Target, a DUF7716 domain-containing protein from Gammaproteobacteria: MNITSFFGQPESLLCWIGKCIEQPGLSYWLVYQDLAEGESLQLTTPLFPIVNDMRDLSDAEIDAFEDGLSRNDYSYLLNTDQIEDVIYNLKQQKAQPSEQELLEAIIFYYERDAFIDI

Starting design, a 94-residue minibinder: MSPELEEFIRELERYGKGFAARIRELLERAGIEDLEKAKEVYRVYLLVKLSAPRGEEDEEVADAFLEALREEGVEGLRELFEEYRRRREERERR

Folding the sequences together gives this model.
């Protein structure tokens, strides 16, 4: 499968955070190009939206998609629905979190499969 | 855990190390050693997380998932996913 044919225009993680705040319900799967060893996600990291809804794919189509990501050195980050949930959770704890706090909450969620407690 | 299953968990790190660790935990707690069943579990767990009610703790989601898996297997997981999906869609239509 030519995986990059399903990518939309990439935008920074910061831009996607803004979209999730202003336009909830977008429901895009976001992928990023594999980071170099020792690097971490940044607000500037380009994220590519996948235009297909993975919830509608068969097991075989999901397998092909995942193989395509691996062959092309891409990794799945999160769906924008999950980013919305992270933002919602963080705002229950601090009404106006900084951009850095939002980044840290997203990374925590991605790496721990849990919401951060501040 | 079999070498095939260990390799599968390592590949899941493309979804985050925390996600992979959670899947390993669920497989161990459910006693699943079969690779094809493990893949079914991971796929439905991902869908359940995407559909979970906003504000629900991830530990609560994982516990509900494990309960459904133990009681009715994959069919119970799909029912849980559909219930969460319905609740989330209703909230977003308001």
């Amino acid at each position: 499968m030519n995986i990059t044919s399903f990518f939309g225009q990439p935008e920074s993680l910061l831009c996607w955070i803004g979209k999730c705040i202003e336009q909830p319900g977008l429901s895009y799967w976001l992928v990023y190009q594999d980071l170099a060893e020792g690097e971490s996600l940044q607000l500037t990291t380009p994220l590519f939206p996948i235009v297909n809804d993975m919830r509608d794919l068969s097991d075989a189509e999901i397998d092909a998609f995942e193989d395509g990501l691996s062959r092309n050195d891409y990794s799945y980050l999160l769906n924008t629905d999950q980013i919305e949930d992270v933002i919602y959770n963080l705002k229950q704890q601090k009404a106006q979190p900084s951009e850095q706090e939002l980044l840290e909450a997203i990374i925590f969620y991605y790496e721990r499969d849990a919401f951060i407690d501040i | 855990m079999s070498p095939e299953l260990e390799e599968f968990i390592r590949e899941l790190e493309r979804y985050g190390k925390g996600f992979a660790a959670r899947i390993r935990e669920l497989l161990e707690r459910a006693g699943i050693e079969d690779l094809e069943k493990a893949k079914e579990v991971y796929r439905v767990y991902l869908l359940v997380k995407l559909s979970a009610p906003r504000g629900e703790e991830d530990e609560e989601v994982a516990d509900a998932f494990l309960e459904a898996l133990r009681e009715e297997g994959v069919e119970g997981l799909r029912e849980l996913f559909e219930e969460y999906r319905r609740r989330r869609e209703e909230r977003e239509r308001r």

The site on the target was largely helical and rich in acidic residues, including Asp59, Asp63, Glu66, Glu84 and Asp85. It also took in strand residues such as Tyr76 and a loop running from Asp113 to Phe115. All structures and binding effects here were computed, and only experiments could confirm them.

The first mutant carried Leu50Gln in the binder's third helix, where leucine lay against target Trp29, Asn79 and Gln82. It was predicted to be severely damaging relative to the starting design. No reliable bound arrangement emerged, perhaps because a polar amide was a poor substitute for hydrophobic packing here.

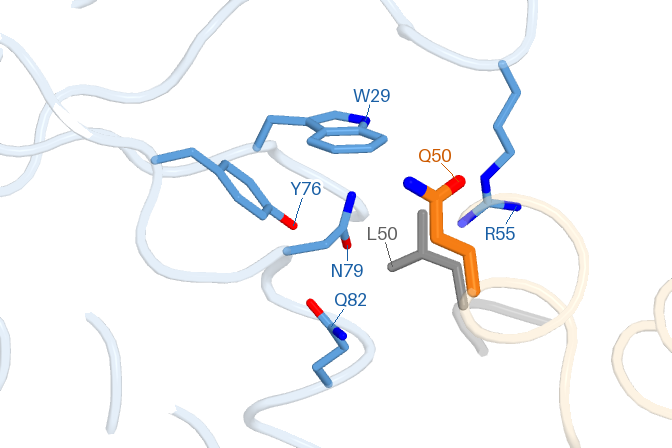
Leu50Gln laid onto the starting pose near target Trp29, Asn79 and Gln82, with the old side chain gray, the new one orange and target residues blue. Throughout, dashed lines are the polar contacts of just the one model drawn; the text goes by what most predictions agree on, which may be fewer bonds.

Glu92Met replaced a fifth-helix glutamate that sat near the like charges of target Asp81 and Glu84. The predicted effect was neutral, and the starting design remained the running best. Methionine touched target Gly25, but neither that contact nor the removal of charge appeared to matter much.

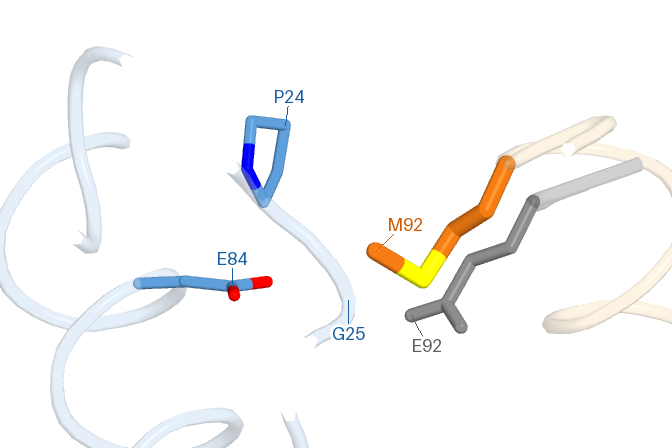
Glu92Met with target Pro24, Gly25 and Glu84.

Lys49Asn altered a third-helix lysine that hydrogen-bonded to target Tyr109 and formed a salt bridge with Asp113. The calculation strongly disfavored it. The binder could not be placed with confidence; the short, uncharged asparagine probably could not sustain the lysine's interactions.

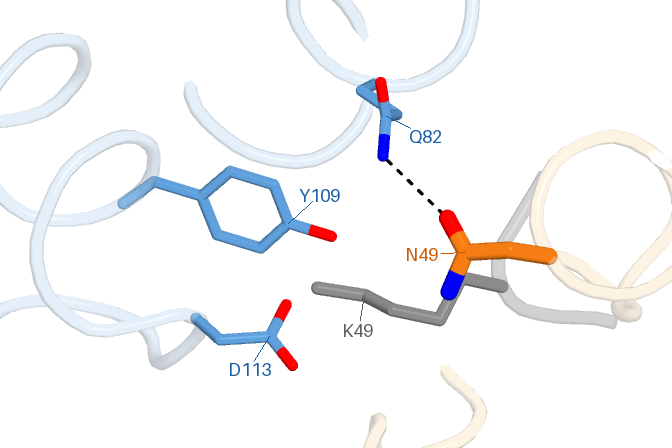
Lys49Asn with target Gln82, Tyr109 and Asp113.

In the same helix, Tyr42His changed a ring that rested on target Glu66 and hydrogen-bonded to it. The mutant was predicted to be beneficial and became the running best. Histidine only grazed Glu66 in this model, and binder Glu92 no longer lay near target Asp81. These contacts did not clearly explain the gain.

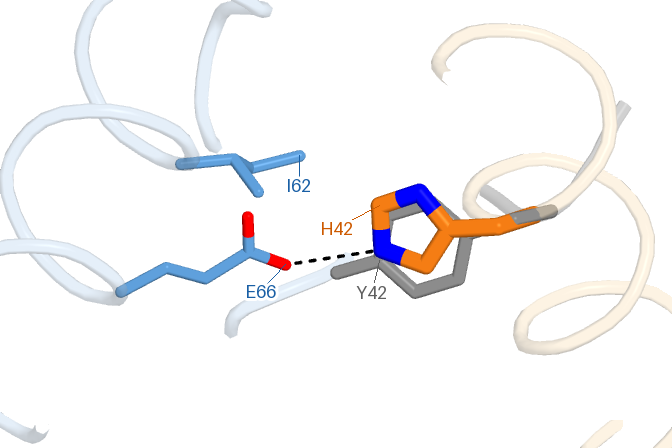
Tyr42His with target Ile62 and Glu66.

Arg14Ile, in the first helix, removed an arginine that paired with target Asp34, touched Ser70 and Ser75, and hydrogen-bonded to the Tyr74 backbone. This replacement was predicted to be advantageous and was carried forward. Isoleucine lay against target Glu66 and Ser70 and kept the backbone hydrogen bond to Tyr76. Binder Arg43 and Arg85 gained salt bridges to target Asp59 and Asp56, respectively, so the benefit may have come from a better overall fit.

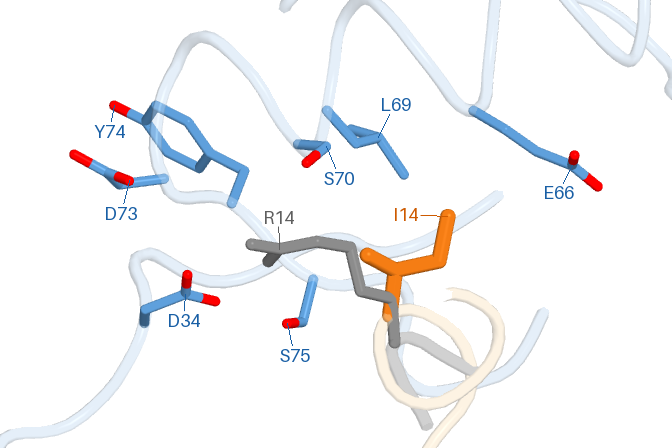
Arg14Ile with target Asp34, Glu66, Ser70, Tyr74 and Ser75.

Glu56Lys reversed the charge of a binder loop residue that only brushed target Phe115. It was predicted to be tolerated, with no gain, and was not kept. Lysine stayed just as peripheral, which probably made its charge unimportant.

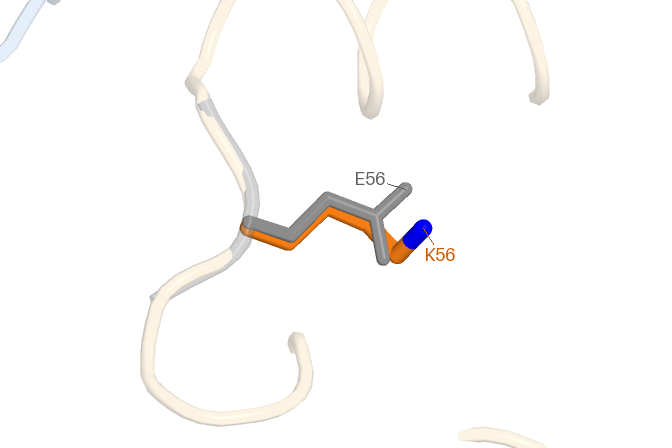
Glu56Lys, with no target residue near enough to be drawn.

Leu46Tyr enlarged a third-helix residue that had marginal contact with target Trp29. The mutant was disfavored by the calculation. Tyrosine packed against target Trp29 and Tyr76 and hydrogen-bonded to Tyr76 and Gln82, but binder Gly16, His42 and Arg85 lost polar links to target Tyr110, Glu66 and Asp56. Accommodating the ring may have cost more elsewhere than it gained locally.

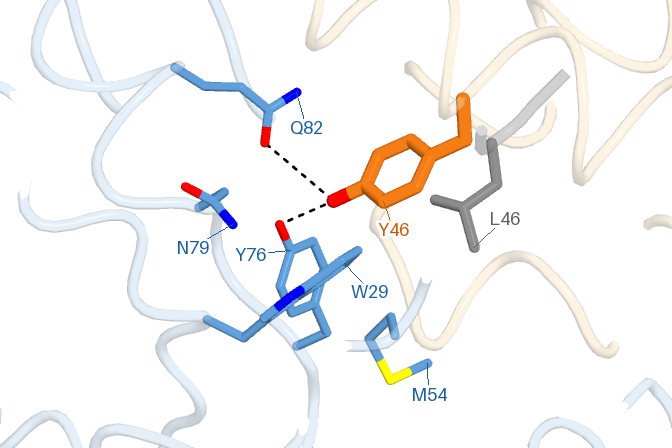
Leu46Tyr with target Trp29, Tyr76 and Gln82.

Asp58Ile changed a fourth-helix aspartate that sat against target Tyr109, Ala114 and the similarly charged Asp113. Predicted to be highly beneficial, it joined His42 and Ile14 in the running best. Isoleucine kept those neighbors and also reached target Phe115. It likely both relieved repulsion between the acids and supplied a nonpolar surface suited to the aromatic rings.

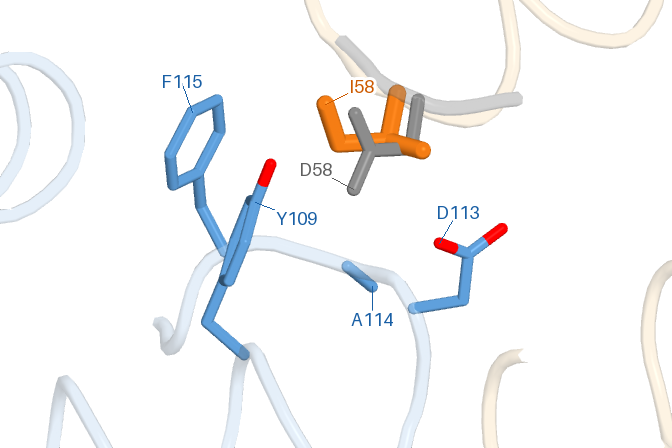
Asp58Ile with target Tyr109, Asp113, Ala114 and Phe115.

Tyr15His exchanged a first-helix tyrosine that hydrogen-bonded to target Glu66 and leaned on both Glu66 and Tyr76. The calculation neither favored nor disfavored it, so tyrosine stayed. Histidine reproduced those contacts, suggesting that either polar ring could serve.

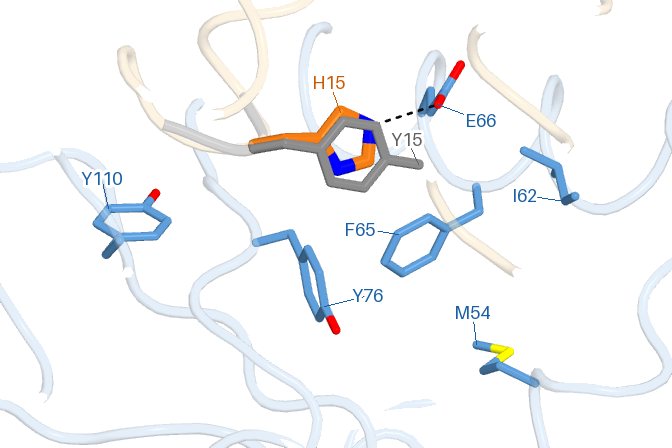
Tyr15His with target Phe65, Glu66 and Tyr76.

In the loop after the third helix, Arg54Met replaced an arginine that formed salt bridges with target Glu84 and Asp85 and lay against Tyr88. This was predicted to be deleterious. Methionine retained the Tyr88 contact but could not pair with the acids, the probable source of the penalty.

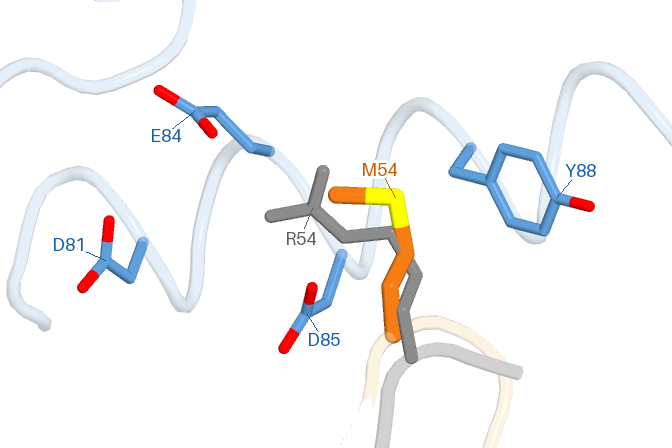
Arg54Met with target Glu84, Asp85 and Tyr88.

Leu50Met returned to a leucine that, in the running best, touched target Met54, Arg55, Asn79 and Gln82. The replacement was predicted to be neutral and was not adopted. Methionine settled against target Trp29 and Tyr76 instead. Taken with the glutamine mutant, this suggested that hydrophobic character mattered more here than exact shape.

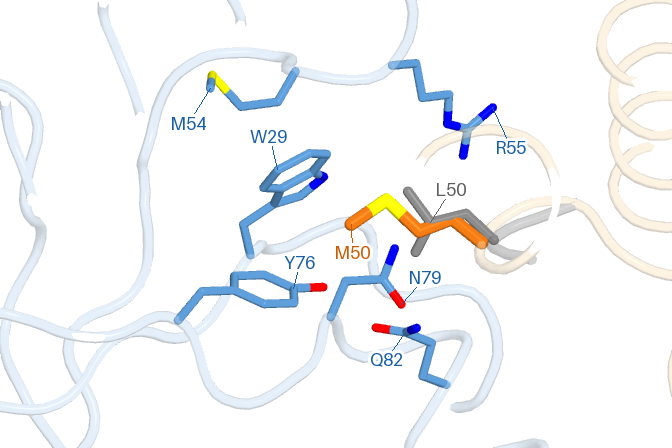
Leu50Met with target Trp29, Met54, Arg55 and Tyr76.

Arg22Asn shortened a second-helix residue that held target Asp113 through packing, a salt bridge and a hydrogen bond to its backbone. It was predicted to be very damaging. Asparagine still touched and hydrogen-bonded to Asp113, but the charge pairing was gone, and binder Ile58 lost contact with target Ala114 and Phe115. The arginine may therefore have helped seat the binder on this whole loop.

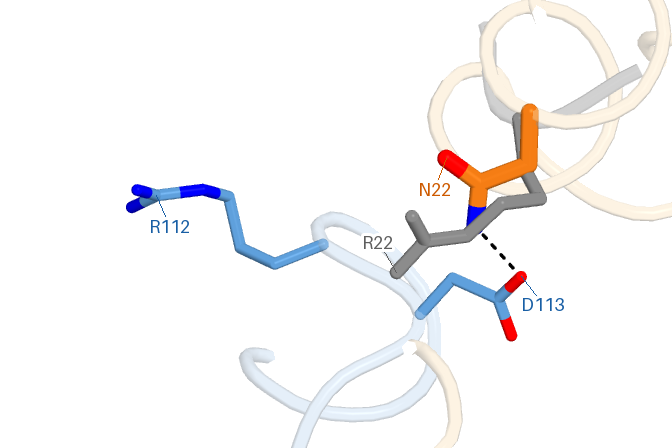
Arg22Asn with target Arg112 and Asp113.

Gly55Tyr added a side chain at a binder loop glycine that scarcely met target Tyr88. The calculation disfavored this mutant. The new ring rested on Tyr88, while binder Arg88 switched its salt bridge from target Asp85 to Asp81 and binder Phe81 left target Arg55. The loop may have needed glycine's conformational freedom, though the contacts did not settle this.

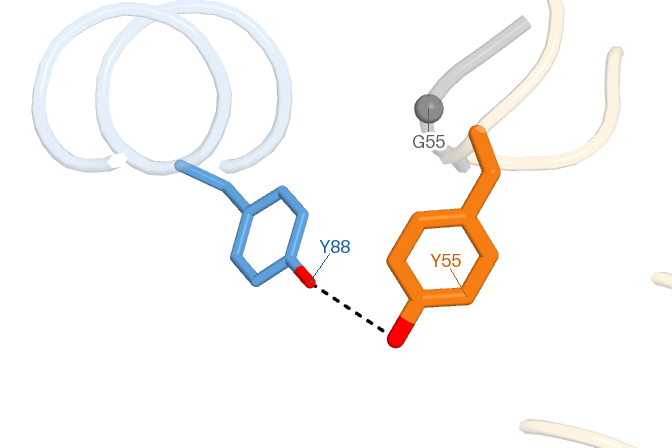
Gly55Tyr with target Tyr88.

Leu46Lys put a charge where leucine now lay against target Met54. It was predicted to be tolerated, leaving the running best unchanged. Lysine formed a salt bridge with target Glu66 while binder His42 lost its hold on that acid, so one interaction seemingly just displaced another.

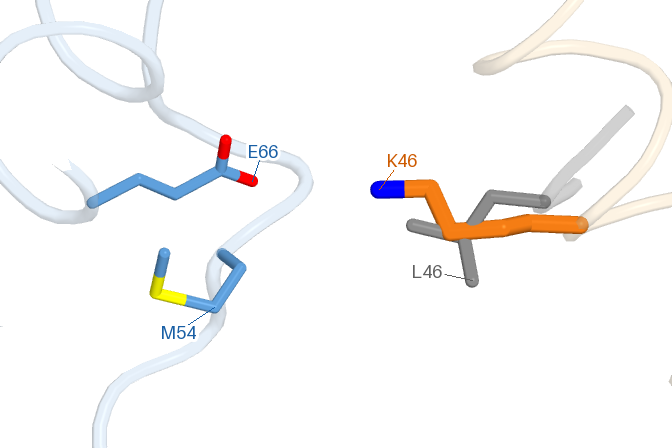
Leu46Lys with target Met54 and Glu66.

Arg54Lys swapped the loop arginine that engaged target Glu84, Asp85 and Tyr88 for another basic residue. The predicted effect was deleterious. Lysine made the same kinds of contact with the same partners, leaving no obvious explanation. Since methionine also fell short, arginine's broad guanidinium group may have suited the adjacent acids particularly well.

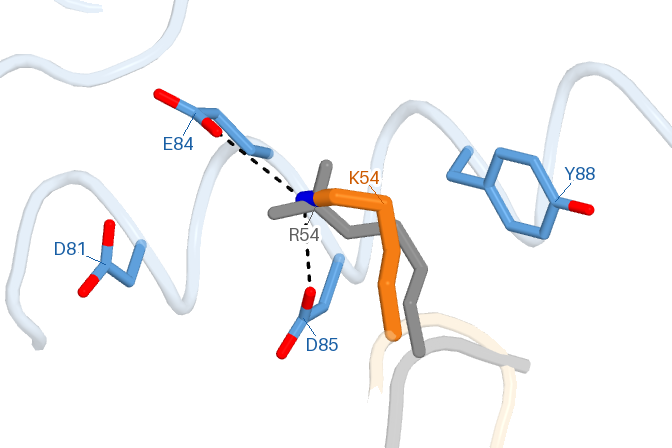
Arg54Lys with target Glu84, Asp85 and Tyr88.

Ile58Arg replaced the isoleucine lying among target Tyr109, Asp113, Ala114 and Phe115. It was heavily disfavored by the calculation. Arginine hydrogen-bonded to Tyr109 and touched both aromatic residues, but lost the packing against Asp113 and Ala114 and formed no salt bridge. With aspartate also far behind isoleucine, the position appeared to prefer a nonpolar side chain to either charge.

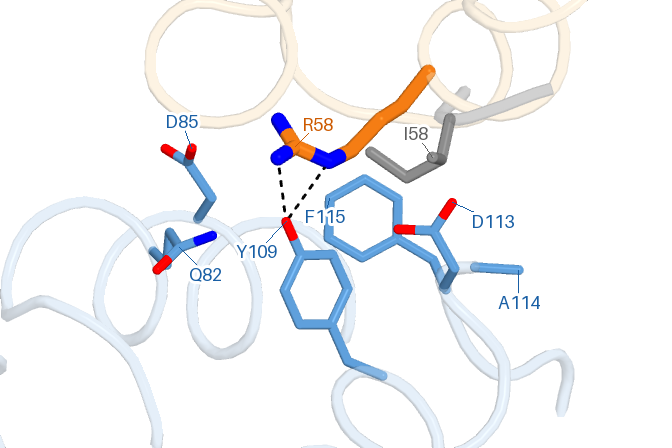
Ile58Arg with target Tyr109, Asp113, Ala114 and Phe115.

The best design overall combined Arg14Ile, Tyr42His and Asp58Ile. The calculation strongly favored it over the start and modelled its interface with confidence.

Final sequence: MSPELEEFIRELEIYGKGFAARIRELLERAGIEDLEKAKEVHRVYLLVKLSAPRGEEIEEVADAFLEALREEGVEGLRELFEEYRRRREERERR

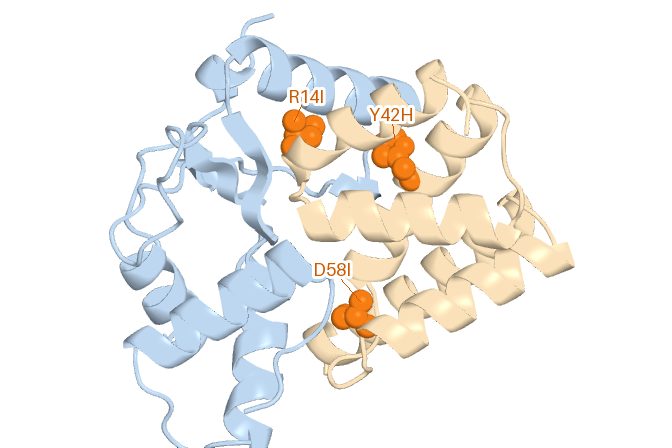
The final complex, with the target pale blue, the binder pale orange and binder Ile14, His42 and Ile58 as orange spheres.

Overall, the predictions favored a binder that met this target's acids with long basic side chains: Arg22 and Lys49 at target Asp113, and Arg54 at target Glu84 and Asp85. They also favored nonpolar packing, with isoleucine at binder position 58 against target Tyr109 and Phe115, and leucine or methionine at binder position 50. Around target Glu66, the preferred binder residues were isoleucine at 14, histidine at 42 and either tyrosine or histidine at 15, while the replacements tried at 56 and 92 made little difference. By the same predictions, the things to avoid in the binder were asparagine at 22 or 49, glutamine at 50, either charge at 58, tyrosine at 46 or 55, and giving up Arg54, even for lysine.